The target was a DUF3892 domain-containing protein from Alphaproteobacteria.

Target sequence: MTELTVTCHTPDNLDADRRMQGIGGMNGFQRWYHPIDNVIANIESGFHSYYVGQGLLRVRVLVKVNATSGRKYITTDPDGHRNNNLLSLPHCP

Starting minibinder sequence: NMPKDVRELLEFLLNFSGISPENLGNWIASAAEKVKDPEIKELMEALAEWLKRGGDEKYGERVLEVVEKAYGKEAREIVRKVLEVVKRHAQ

The predicted pose of the binder on its target:
């Protein structure tokens, strides 16, 4: 399992359930970008863990299911009372 | 001297981009819920309020008061400069 730090996202203004196409960051000197379906699969299989922020601000990315649509999405908000910090990140280049 | 965790938080604030002050403030406030050190927790809560209030001078002064009480006058001046930079970035 590799822990990955997320520093950017790509929005999806047409997909209200997911809100994003994917997320990206750096692993050492290598830029990576993972589409949202791959991120979900990686989290659920334990192949990767994804985190946003650093130090005191570090938050784990979770997979949740939209209660209305039944579709999976990713968020840093475990219970609906916090921000999804992924949407606060800059857009990936 | 400010703890390493506090210095890292300040460095993050200096380098943030693309994050609205309101979202950054909410992020800090949420993270503060998990912080056990009361001095760090109080600082994080003050920073969050300052960001959510659009960098209002009164709330900035409150941040500086918290820093001075916890870490002294030298730390206060360092943080004052950080807040000035953060406010300019939020424009």
């Amino acid at each position: 399992m590799t822990e990955l730090t997320v520093t950017c996202h790509t929005p999806d203004n047409l997909d209200a359930d997911r809100r994003m196409q994917g997320i990206g960051g750096m692993n050492g000197f290598q830029r990576w970008y993972h589409p949202i379906d791959n991120v979900i699969a990686n989290i659920e299989s334990g192949f990767h863990s994804y985190y946003v922020g650093q130090g005191l601000l570090r938050v784990r990315v979770l997979v949740k299911v939209n209660a209305t649509s039944g579709r999976k999405y990713i968020t840093t908000d475990p219970d609906g009372h916090r921000n999804n910090n992924l949407l606060s990140l800059p857009h990936c280049p | 001297n400010m703890p390493k965790d506090v210095r890292e938080l300040l460095e993050f604030l200096l380098n943030f981009s693309g994050i609205s002050p309101e979202n950054l403030g909410n992020w800090i406030a949420s993270a503060a819920e998990k912080v056990k050190d009361p001095e760090i927790k109080e600082l994080m809560e003050a920073l969050a309020e300052w960001l959510k209030r659009g960098g209002d001078e009164k709330y900035g002064e409150r941040v500086l008061e918290v820093v001075e009480k916890a870490y002294g006058k030298e730390a206060r001046e360092i943080v004052r400069k950080v807040l000035e930079v953060v406010k300019r970035h939020a424009q």

Every structure described here, and every rise, fall or lack of change in binding, was a computational estimate rather than a measurement.

In the first round, with arginine in place of Asp5, the binder was predicted to bind less strongly than the starting design, which served as the first template. Asp5, in helix 1, had rested against target Leu56, whereas the arginine variant could not be placed reliably on the target. The mutation reversed a charge and lengthened the side chain, but there was no dependable structure to show which mattered.

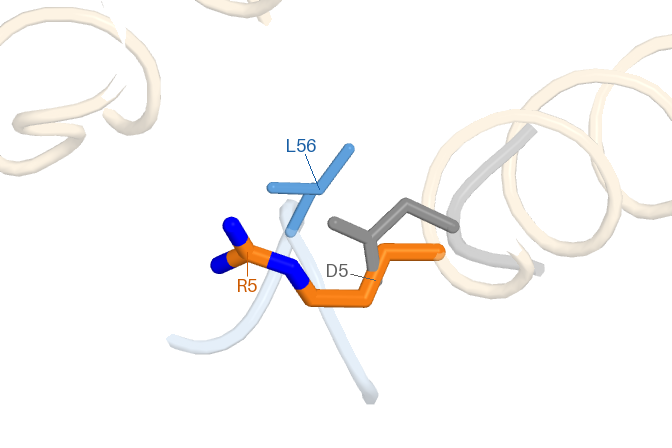
Arginine in place of binder Asp5 near target Leu56, with the old side chain gray, the new one orange and the target's residues blue. In every panel, a dashed line is a polar contact in that particular model; the text follows the consensus of the predictions, so the two can differ.

When tyrosine was put in place of Met44, in the binder's helix 3, predicted binding went down. The methionine had also lain against target Leu56, and the variant had no well-defined binding mode. A flexible thioether can mould itself around a leucine, which a rigid ring with a polar hydroxyl may have been unable to do.

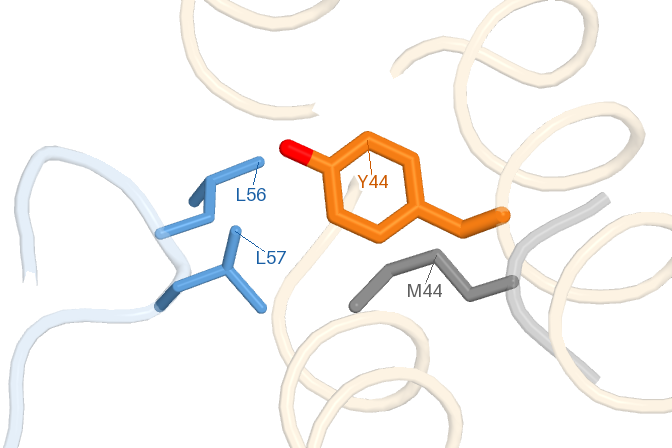
Tyrosine in place of binder Met44, with target Leu56 and Leu57.

The next round examined tryptophan in place of Met44, and the result was a large predicted loss relative to the template. Again the methionine's contact with target Leu56 gave way to an uncertain complex. Both aromatics had done poorly, the larger one more so, which suggested that room at this position was limited.

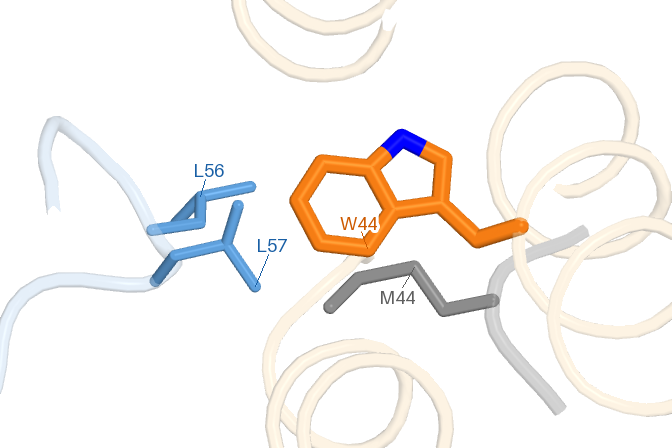
Tryptophan in place of binder Met44, with target Leu56 and Leu57.

The variant with methionine in place of Phe16 and aspartate in place of Ser30 was predicted to be a far stronger binder. Phe16, in a binder loop, had made no consistent contact, while Met16 reached target Pro90. In helix 2, Ser30 had only grazed target Arg82; Asp30 lay against it and hydrogen-bonded to the backbone of target Asn83. A carboxylate suits such a site, with a positive side chain nearby and a backbone amide to accept a bond from.

Elsewhere, a backbone hydrogen bond formed between binder Glu8 and target Gln54, binder Phe12 met target Gly53, and binder Asn23 met target Ser88. Binder Lys34 also no longer sat close to the like charge of target Arg82. This round could not divide the credit between the two mutations, and both were carried forward in the new template.

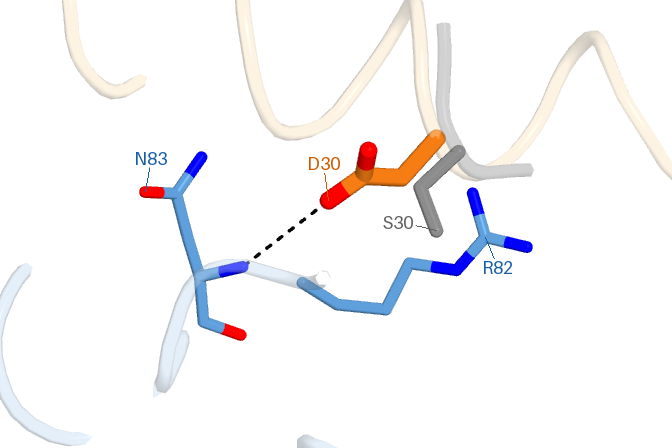
Aspartate in place of binder Ser30, with target Arg82 and Asn83.

With isoleucine in place of Asp30, the binder was expected to hold the target less strongly than the new template did. The side chain left target Arg82 and Asn83 for Val59, Asp77 and Pro78, and the binder shifted. Its Leu9 and Ile40 gained contact with target Leu56, but Phe12 came away from target Gly53 and Gln54, and Glu8 lost its hydrogen bond. The added hydrophobic contact apparently did not make up for the aspartate's polar anchoring.

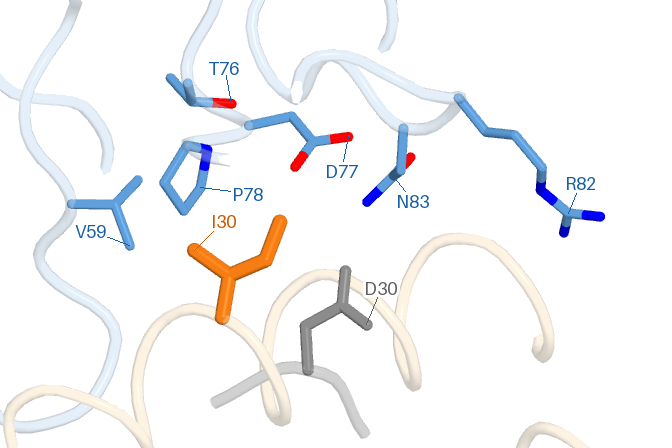
Isoleucine in place of binder Asp30, with target Val59, Thr76, Asp77, Pro78, Arg82 and Asn83.

When alanine in place of Gly18 and serine in place of Asp30 were applied together, computed binding fell. The loop glycine had brushed target Ser88, and the alanine settled against target Pro90. Ser30 stayed in contact with target Arg82, but lacked the charge and the bond to the Asn83 backbone. Binder Asn23 also parted from target Ser88, and binder Trp27 from target Leu89. This fitted a useful role for Asp30, although the alanine may have shared the blame.

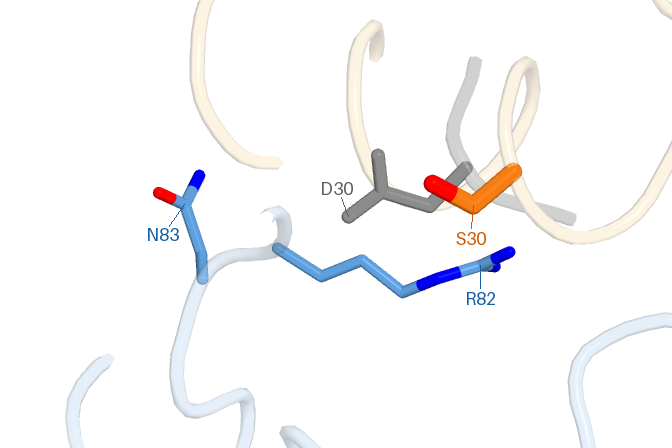
Serine in place of binder Asp30, with target Arg82 and Asn83.

For glutamine in place of Glu11, the predicted result was approximate parity with the template. This helix 1 glutamate had made only glancing contact with target Gln54, and the glutamine had no lasting partner. Its charge seemed to matter little at the edge of the interface, and the template kept Glu11.

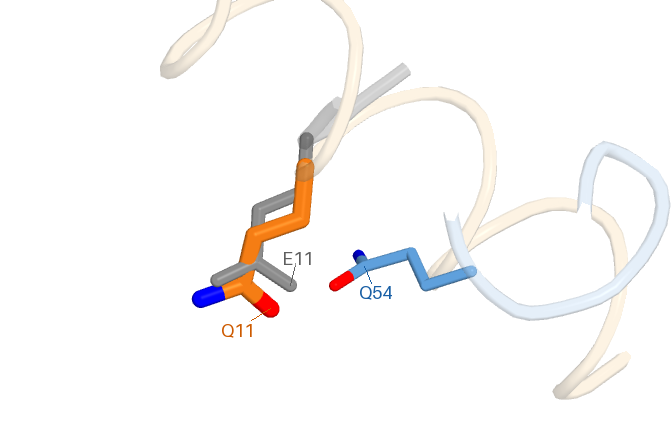
Glutamine in place of binder Glu11, with target Gln54.

Lysine in place of Glu33 made a weaker binder in the prediction. The helix 2 glutamate had formed a salt bridge with target Arg82, whereas the lysine found nothing to hold, and binder Lys34 was again close to that arginine. Binder Asn23 traded its contact with target Ser88 for a hydrogen bond to Asn83, and binder Trp27 lost target Leu89. The simplest reading was that the surface facing the arginine needed to stay acidic.

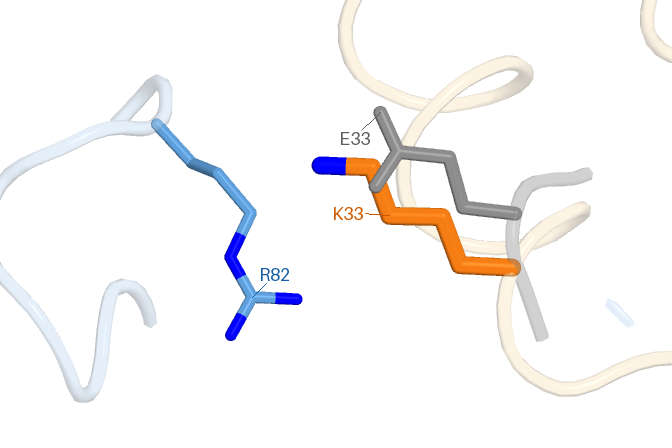
Lysine in place of binder Glu33, with target Arg82.

Given methionine in place of Phe12 and lysine in place of Ile19, the binder was predicted to bind far less strongly. Met12 still touched target Gly53, Gln54 and Leu57, and Lys19, in the loop, still touched target Ser88, so the direct contacts did not explain the drop. Farther off, binder Asn23 and Trp27 lost target Ser88 and Leu89, respectively. Either removing a broad aromatic face or putting a charge in a hydrophobic position could have been responsible.

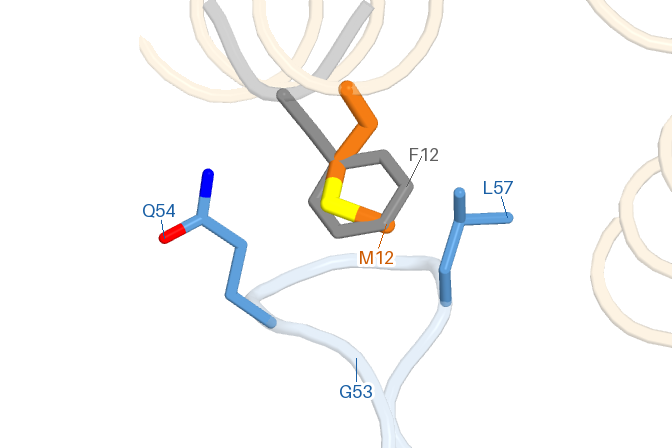
Methionine in place of binder Phe12, with target Gly53, Gln54 and Leu57.

When tyrosine went in place of Glu11 and aspartate in place of Lys34, modelled binding dropped sharply. Glu11 had only skimmed target Gln54 and Lys34 had no regular target partner, yet the variant could not be docked with any certainty. The contacts offered no explanation. Aspartate is a poor helix former and might have unsettled helix 2, but its effect could not be separated from the tyrosine's.

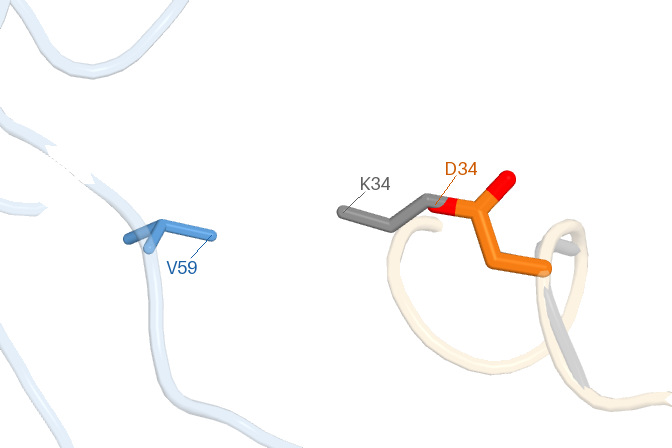
Aspartate in place of binder Lys34, with target Val59, the variant being laid onto the template's pose.

Asparagine in place of Ile19 was examined together with alanine in place of Ile40, and the outcome was a large computed loss. Ile19 had leaned on target Ser88, and Ile40, in helix 3, had just reached target Leu56. No trustworthy arrangement emerged for the variant. Both mutations removed hydrophobic bulk, which may have supported the binder's own fold as well as the interface.

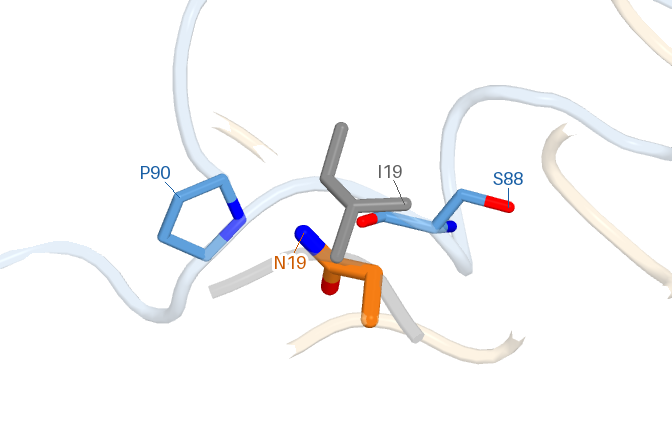
Asparagine in place of binder Ile19, with target Ser88 and Pro90.

The variant carrying isoleucine in place of Leu9 and glutamate in place of Asp30 was a weaker predicted binder than the template. Leu9, in helix 1, had sat against target Leu57, while the isoleucine only brushed Leu56. Glu30 kept the contact with target Arg82 and the bond to the Asn83 backbone, and added a hydrogen bond to that asparagine. The lost leucine packing therefore looked the likelier cause, though the longer, more mobile acid may have had its own cost.

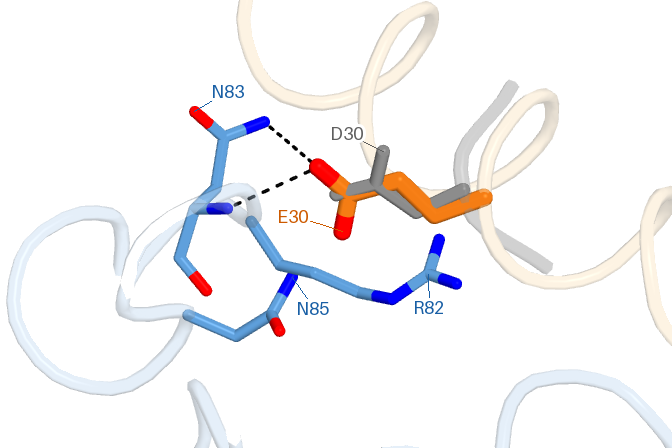
Glutamate in place of binder Asp30, with target Arg82, Asn83 and Asn85.

With tyrosine in place of Ile19 and valine in place of Ala31, the binder was expected to bind much less strongly. The tyrosine kept only a marginal contact with target Ser88, which binder Trp27 now touched. In helix 2, Ala31 had met target Leu57, and the valine reached Leu56 as well, but the bond between binder Glu8 and target Gln54 disappeared. The valine may have wedged open a close fit, or the tyrosine may have suited the loop poorly.

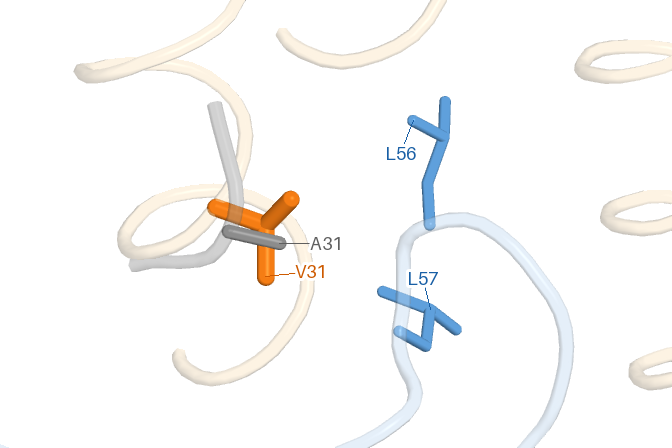
Valine in place of binder Ala31, with target Leu56 and Leu57.

When alanine alone was put in place of Lys34, predicted binding went down steeply. Neither side chain engaged the target consistently, but binder Glu8 lost its bond to target Gln54 and binder Phe12 lost target Gly53. The cause was presumably indirect, perhaps a role for the lysine in positioning the binder's helices. That would also fit the earlier variant with aspartate here.

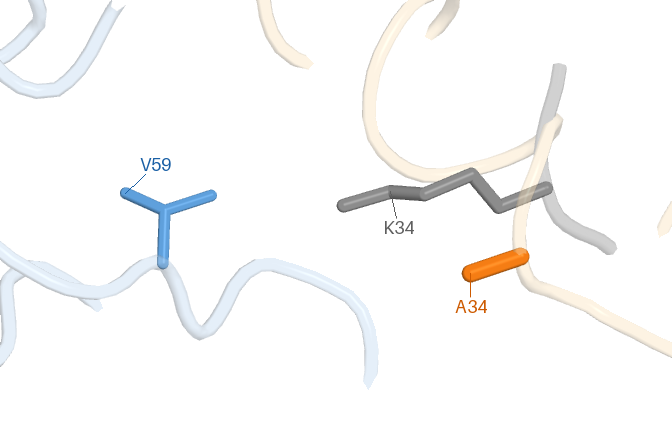
Alanine in place of binder Lys34, with target Val59.

For serine in place of Ile19 combined with tyrosine in place of Ala31, the prediction was a heavy loss relative to the template. The original residues had contacted target Ser88 and Leu57, respectively, and the variant's position on the target was left uncertain. Crowding at position 31 and lost hydrophobic bulk at position 19 were both plausible, but neither mutation was isolated.

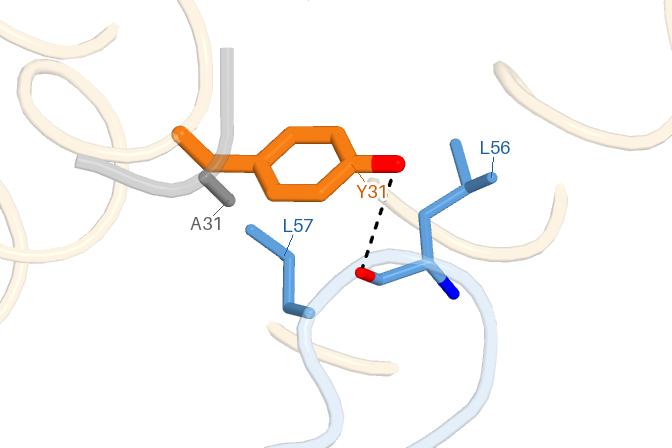
Tyrosine in place of binder Ala31, with target Leu56 and Leu57.

Aspartate in place of Asn23 gave a far stronger predicted binder than the template. The helix 2 asparagine had rested against target Ser88, and the aspartate kept that contact while adding a hydrogen bond to the serine. The two side chains are nearly the same shape, so the gain plausibly came from the carboxylate being a better acceptor for a hydroxyl. This mutation joined Met16 and Asp30 in the template.

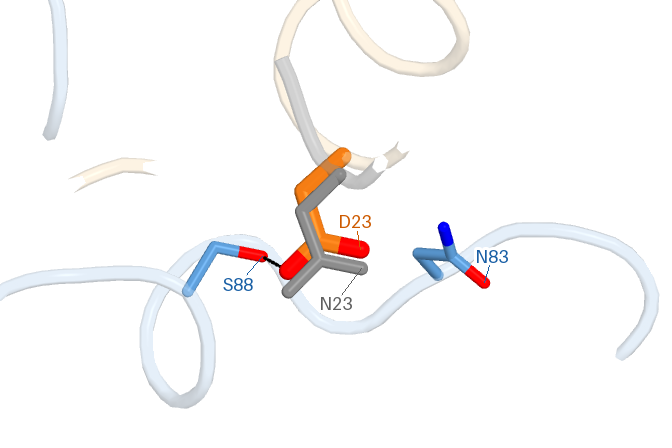
Aspartate in place of binder Asn23, with target Asn83 and Ser88.

With asparagine in place of Asp5, that template was predicted to bind far less strongly. Asp5 had been in contact with target Leu56, and the variant yielded no reliable complex. Contact with a leucine did not explain a need for an acid. Since both arginine and the similarly sized asparagine had fared badly, the negative charge probably mattered, perhaps by stabilizing the start of helix 1.

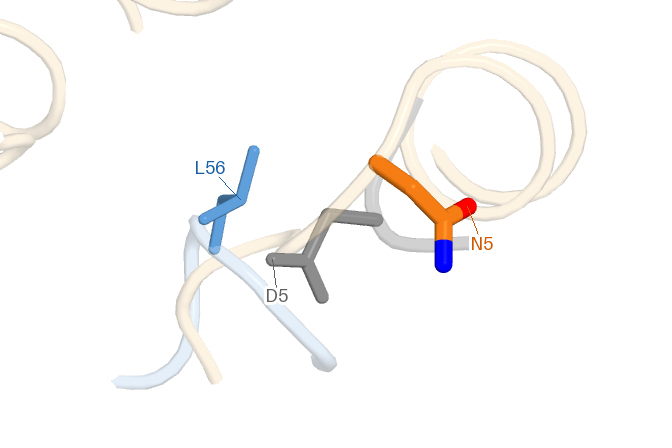
Asparagine in place of binder Asp5, with target Leu56, the variant being laid onto the template's pose.

When tryptophan was put in place of Asp23, computed binding fell a long way. The indole lay against target Asn83 and Ser88, but the hydrogen bond to the serine was gone, and binder Trp27 lost target Leu89. A small, well-placed acceptor seemed to be worth more here than a large contact surface.

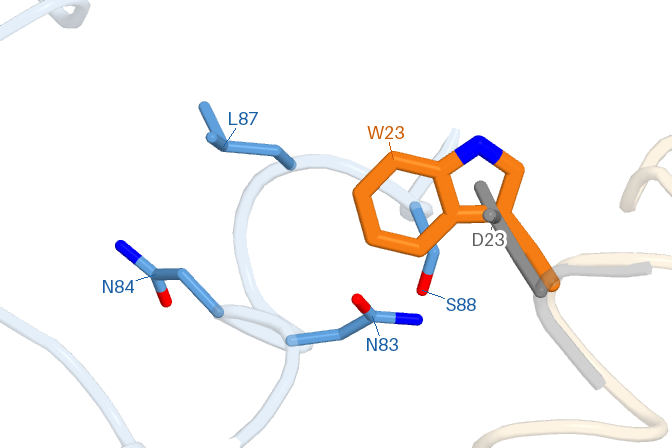
Tryptophan in place of binder Asp23, with target Asn83, Asn84, Leu87 and Ser88.

The best design overall carried methionine in place of Phe16, aspartate in place of Asn23 and aspartate in place of Ser30. It was predicted to bind far better than the starting design, with a confidently modelled interface.

Final sequence: NMPKDVRELLEFLLNMSGISPEDLGNWIADAAEKVKDPEIKELMEALAEWLKRGGDEKYGERVLEVVEKAYGKEAREIVRKVLEVVKRHAQ

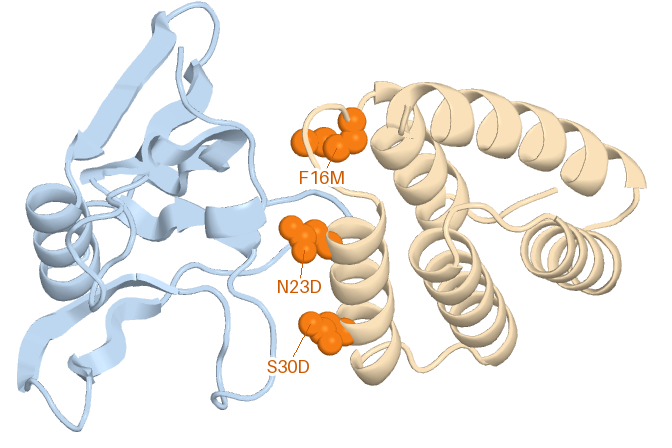
The whole final complex, with the target pale blue, the binder pale orange and the side chains that differ from the start as orange spheres.

The predictions favored a binder that fitted hydrophobic side chains closely around the target loop bearing Leu56 and Leu57. Binder Leu9, Phe12, Trp27, Ile28 and Ala31 gathered around target Leu57, while binder Asp5 and Met44 met Leu56. Trp27, which was never mutated, also hydrogen-bonded to the Leu57 backbone and touched target Val52, Gly53, Asn85 and Leu89. Beside this patch, they favored acids along the binder's helix 2: Asp23 to hydrogen-bond with target Ser88, and Asp30 and Glu33, both salt-bridged to target Arg82 in the final model. Binder Met16 was not among the final contacts, and its own contribution remained unresolved.

The predictions also favored keeping the binder's Asp5 and Lys34, for reasons the contacts left unclear. On the weaker evidence of paired mutations, they favored leucine at 9, phenylalanine at 12, isoleucine at 19 and a small residue at 31. The things to avoid were aromatic bulk at 23 or 44, a hydrophobic residue at 30 and a positive charge at 33, facing the target's arginine.